An arginine on a strand, beside a helical patch of mixed polar and hydrophobic side chains, was the most distinctive residue of this site on a nuclear transport factor 2 family protein from Acidobacteriaceae. The binder was a nanobody. All structures were computer models, and the effects on binding were predicted from them, not measured.

Target sequence: MVPSNLAANWIASWNSHDLDRVLAFYTDDFEMSSPHIVNIMGEPSGTLYGKPAIRAYWERAMGLFPGLHFTLETVYTGANSVVICYTNQAGRRCGEILFFNDEGKCFRSAGHYE

Starting nanobody: QVQLQESGGGLVQPGGSLTLSCAASGYDFGMLVIGWFRQAPGKENEGVAAIGLVGNLDTYADSVKGRFTISRDNAKDTVYLRMNSLKPEDTAIYYCASGEFFTLDPEDYDYWGQGTQVTVSS

Numbering ran sequentially along each chain, without an antibody scheme, and the target's arginine was R92. Every replacement was in the nanobody, and each variant was built on and compared with the reference, the best design up to that point.

The first variant combined L32S, F101W and D110Q. L32 in CDR1 had rested on target I40 and F65. In CDR3, F101 had lain against target P35, H36, R92 and Y113, and D110 had formed a salt bridge with R92. The modelled interaction became far weaker, with no reliable pose. Losing both a hydrophobic contact and a charge pair was a plausible cause, though the effects could not be separated.

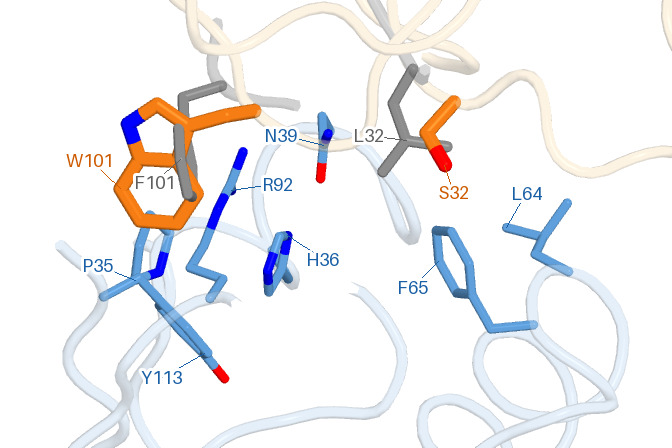
F101W and L32S, with old side chains gray, new ones orange, and target residues including H36, F65 and R92 blue. In every panel, a dashed line is a polar contact in that particular model; the description keeps to bonds found in a majority of the models.

G30N added a side chain to a CDR1 glycine that had only grazed target F65. It was predicted to be harmful. The nanobody could not be placed with confidence, and so slight an original contact did not explain why.

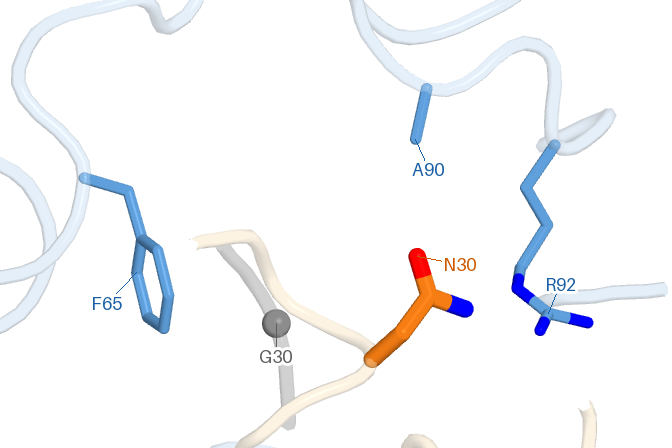
G30N near target F65, A90 and R92.

Another variant paired G30N with E100L in CDR3, where the glutamate had made a salt bridge with target R92 and a backbone hydrogen bond to target N39. This was a far poorer predicted binder. Its pose was uncertain, and leucine's effect apart from G30N could not be judged.

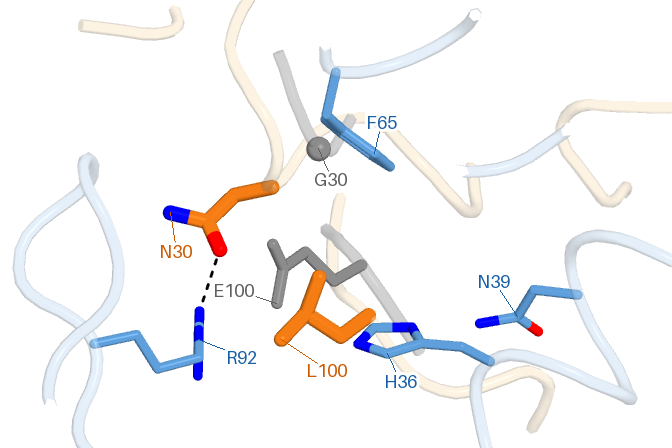
E100L and G30N beside target H36, N39, F65 and R92.

G30E, L32M and E100Q together altered the glycine near target F65, the leucine on target I40 and F65, and the glutamate paired with target R92. The modelled interaction weakened greatly. No dependable pose emerged to show which replacement mattered.

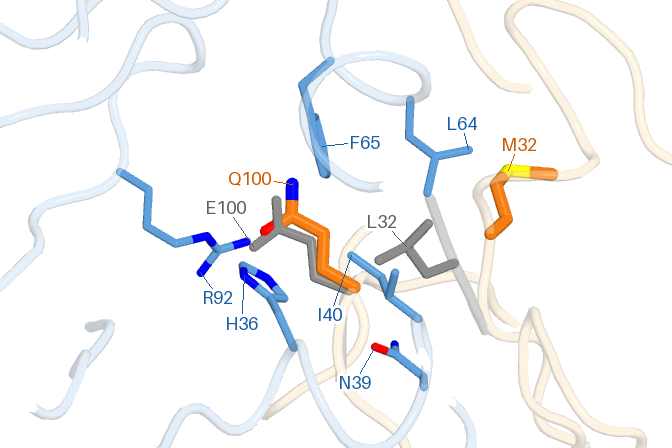
E100Q and L32M, laid onto the reference pose, with target N39, I40, F65 and R92.

G55A, at a CDR2 glycine that had brushed target N39, came with F101Y, which added a hydroxyl to the ring lying on target P35, H36, R92 and Y113. The pair was predicted to be very harmful. The hydroxyl may have suited that position poorly, but there was no trustworthy pose to confirm it.

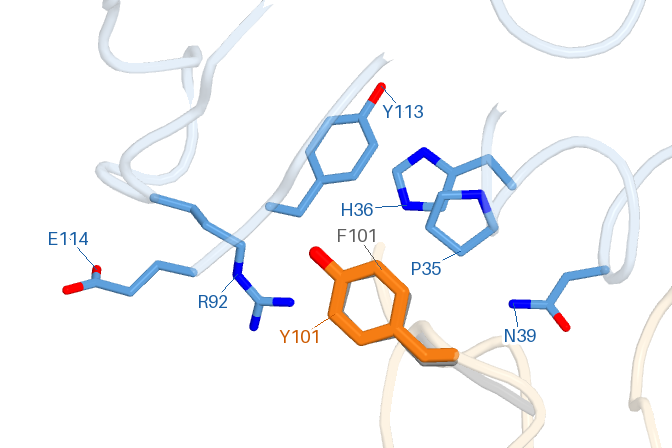
F101Y among target P35, H36, R92 and Y113.

G55A was also tried with M31N in CDR1 and G52T in CDR2, neither position having had a steady target contact. The variant was a better predicted binder and became the reference. In a shifted pose, T52 packed against target N39, A55 made a backbone-to-backbone hydrogen bond with it, and N31 grazed target R92. Nanobody D28 gained contact with target A90 and a salt bridge with R92, while nanobody V33 left target N39 and L57 left target V38. A closer fit around N39 probably helped, and removing glycines may have steadied CDR2, but no replacement was tested alone.

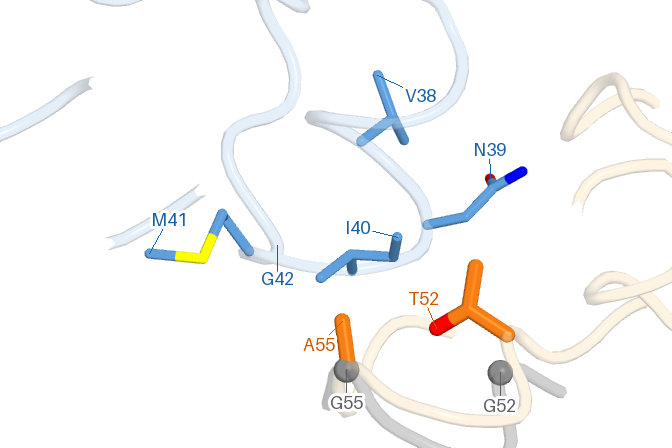
G55A and G52T along target V38, N39, I40, M41 and G42.

T52S and A55T then changed both of those partners of target N39, alongside D58T at a position without steady contact. The modelled interaction got weaker. S52 hydrogen-bonded to the N39 backbone, but T55 lost alanine's backbone bond and leaned on target I40. The pose moved, taking nanobody D28 off the target. A branched side chain at 55 may have hindered the close approach of the backbones.

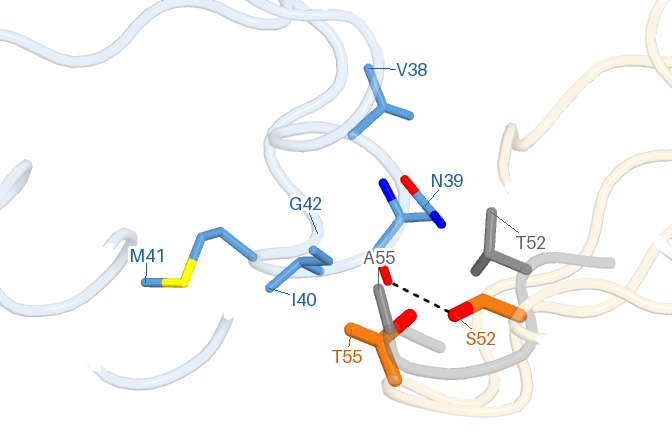
A55T and T52S beside target N39 and I40.

N31E and E100K came next. N31 had been at the fringe of target R92, while E100 now hydrogen-bonded to target H36 and N39 and lay against target Y113. The result was a poorer predicted binder. E31 formed a salt bridge with R92, but K100 brought a positive charge close to that arginine and lost the H36 contact, which likely outweighed the gain.

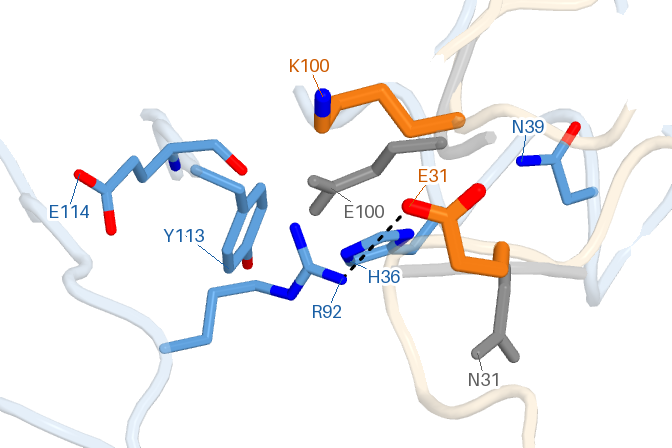
E100K and N31E with target H36, N39, R92 and Y113.

G30S replaced the glycine that now sat lightly against target R92. Predicted binding weakened. Serine made no more than a glancing contact itself. Nanobody D28 lost its hold on target A90 and R92, and nanobody E100 took up a salt bridge with the arginine. The side chain seemed to disturb its neighbours while offering little in return.

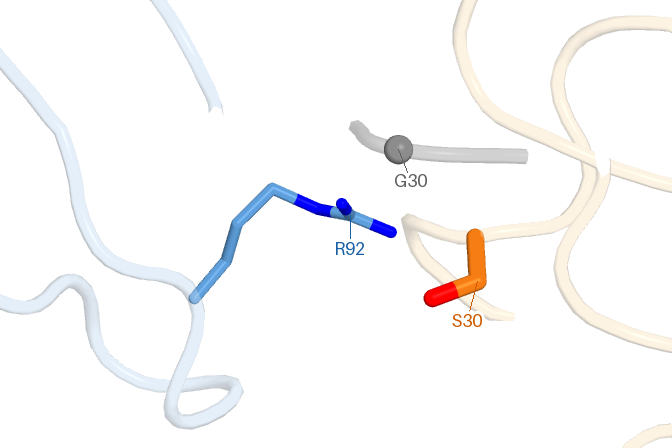
G30S next to target R92.

Y111N removed a CDR3 ring that had only skimmed target R92. It was predicted to be harmless but no help, so the reference stayed. Asparagine had no steady target contact, consistent with a peripheral position.

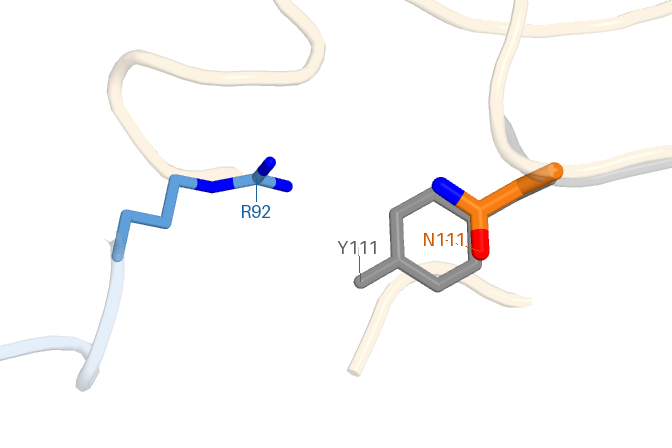
Y111N near target R92.

F29W, L32V and L57H changed three hydrophobic contacts. F29 had lain on target H36, I40, A61 and F65, L32 on I40 and F65, and L57 in CDR2 on target G42. The modelled interaction became much weaker, and no pose was convincing. A larger ring and a shorter neighbour may have fitted the I40 and F65 patch badly, although histidine could also have contributed.

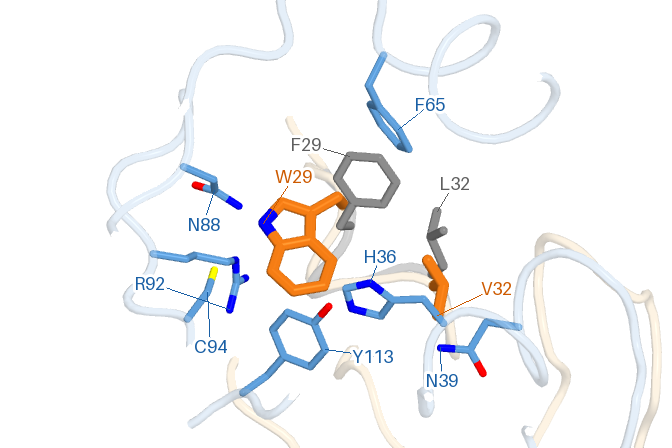
F29W and L32V, laid onto the reference pose, with target H36, N39, F65 and R92.

E100L was then made alone, removing the glutamate that had hydrogen-bonded to target H36 and rested on H36 and Y113. It was predicted to be helpful and was carried forward. Leucine kept the backbone bond to target N39 and nestled among target P35, H36, R92 and Y113, although nanobody D28 lost its salt bridge. Those rings and the arginine's aliphatic stem apparently suited a nonpolar partner. The earlier variant with E100L had also carried G30N and lacked the CDR2 changes, so context seemed to matter.

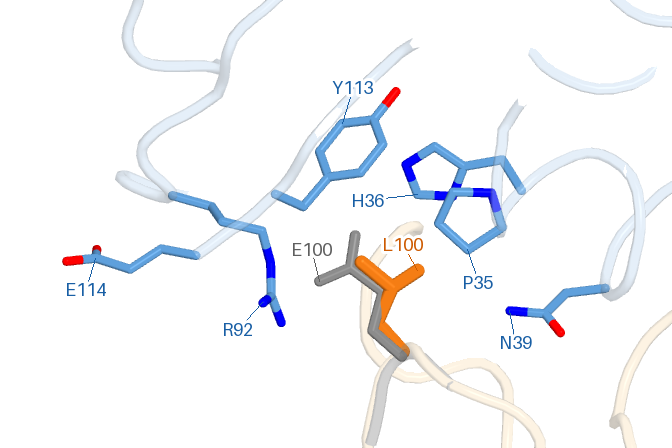
E100L among target P35, H36, N39, R92 and Y113.

F29M and G30D replaced the ring on target H36, I40, A61 and F65 and the glycine whose backbone now bonded to target R92. The modelled interaction grew stronger, making this the reference. M29 kept those contacts except A61. D30 formed a salt bridge with R92 and hydrogen bonds to target H36 and N88. A short, charged side chain probably matched this polar cluster as serine had not, though methionine's share of the gain was unknown.

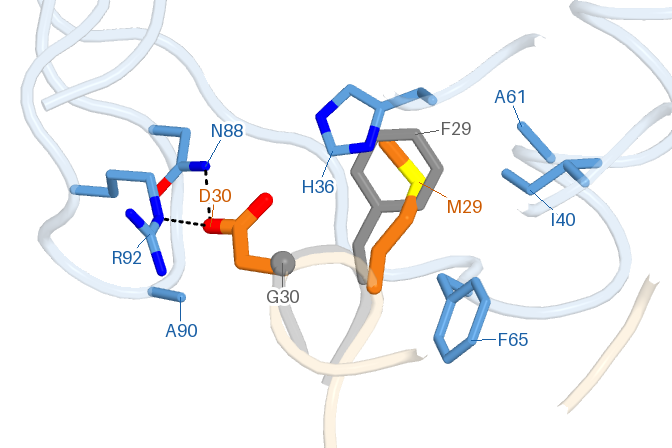
F29M and G30D with target H36, I40, F65, N88 and R92.

L32V, V33W and V54W followed. L32 had touched target N39, I40 and F65, V33 had just reached N39, and V54 had sat on target I40 and L64. This was a much poorer predicted binder. W33 hydrogen-bonded to N39 and W54 reached target R60, L64 and F65, but nanobody positions 29, 32 and 54 all lost I40, and V32 also lost F65. The new contacts apparently could not repay the broken hydrophobic cluster.

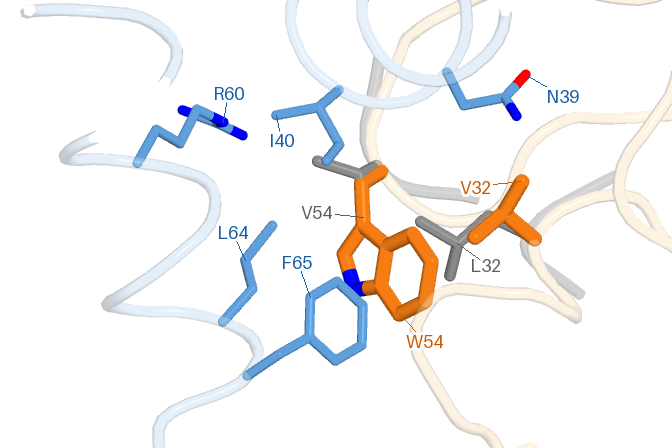
V54W and L32V with target N39, I40, R60, L64 and F65.

M29I exchanged the methionine on target H36, I40 and F65 for a branched side chain. Predicted binding was essentially unchanged, and methionine was retained. Isoleucine met the same residues, suggesting that either medium-sized hydrophobic side chain could serve.

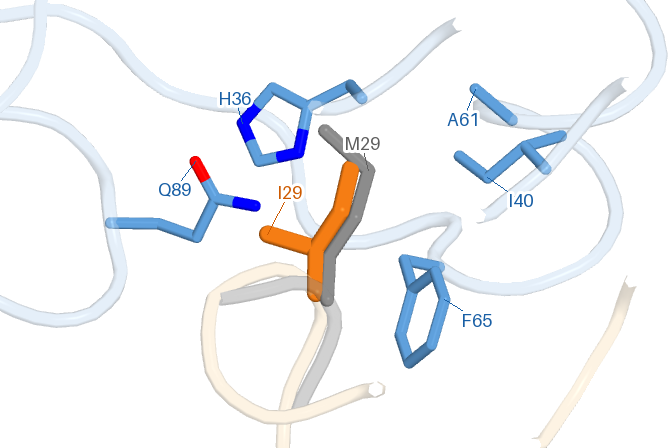
M29I beside target H36, I40 and F65.

L57Y and F101Y put tyrosines where leucine had covered target V38 and G42 and phenylalanine had touched target P35. Together they were predicted to be very harmful. Y57 moved to target P44. Y101 kept P35 and bonded to the backbone of target Y113, while nanobody L100 lost target R92. The lost packing likely cost more than the hydrogen bond supplied.

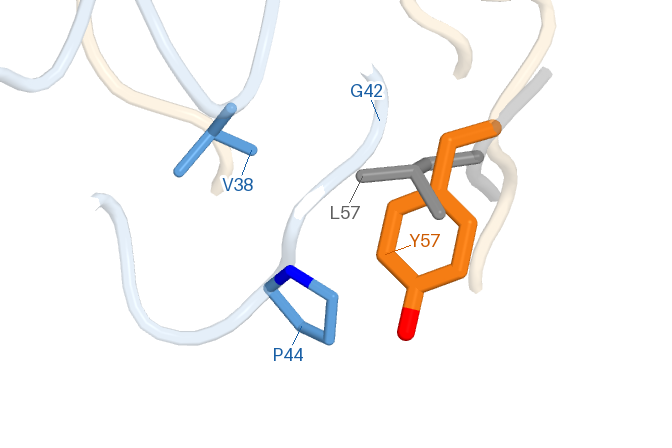
L57Y near target V38, G42 and P44.

L57M and F102Q altered the same leucine and the CDR3 phenylalanine that shared target V38 with it. The modelled interaction got weaker. M57 lay on target G42 and P44, and Q102 had no steady contact. Neither covered V38, which was the probable cost.

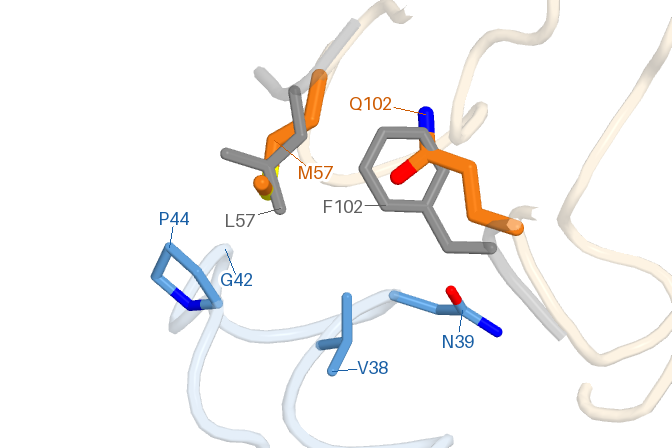
L57M and F102Q with target V38, N39, G42 and P44.

The best design carried F29M, G30D, M31N, G52T, G55A and E100L. It was a far better predicted binder than the start, with a confidently modelled interface.

Final nanobody: QVQLQESGGGLVQPGGSLTLSCAASGYDMDNLVIGWFRQAPGKENEGVAAITLVANLDTYADSVKGRFTISRDNAKDTVYLRMNSLKPEDTAIYYCASGLFFTLDPEDYDYWGQGTQVTVSS

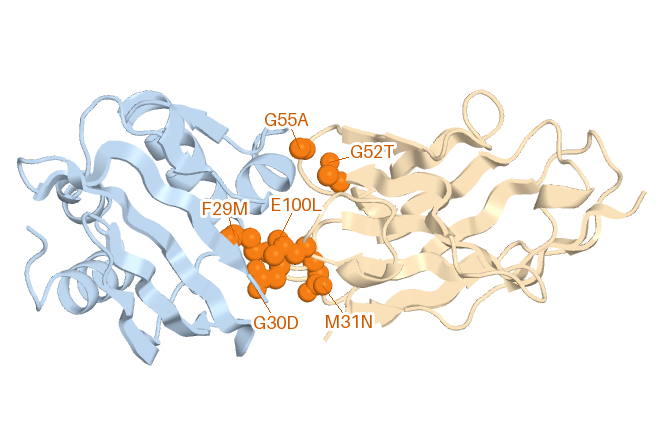
The final complex, with the target pale blue, the nanobody pale orange and side chains that differ from the start as orange spheres.

The predictions favored medium-sized hydrophobic side chains at nanobody positions 29, 32 and 54 over the target's I40, L64 and F65 patch, with L57 and F102 covering target V38. Around target N39 they favored threonine at 52, alanine at 55, and backbone hydrogen bonds from 55 and 100. Target R92 was best met by aspartates at 30 and 110, with leucine at 100 filling the space between it and target P35, H36 and Y113, and phenylalanine at 101 on P35.

They disfavored asparagine or serine at 30. On the less direct evidence of combined replacements, they also disfavored a positive charge at 100, a shorter side chain at 32, tryptophans around the hydrophobic patch, larger rings at 101, and changes that uncovered target I40 or V38, even when new hydrogen bonds formed.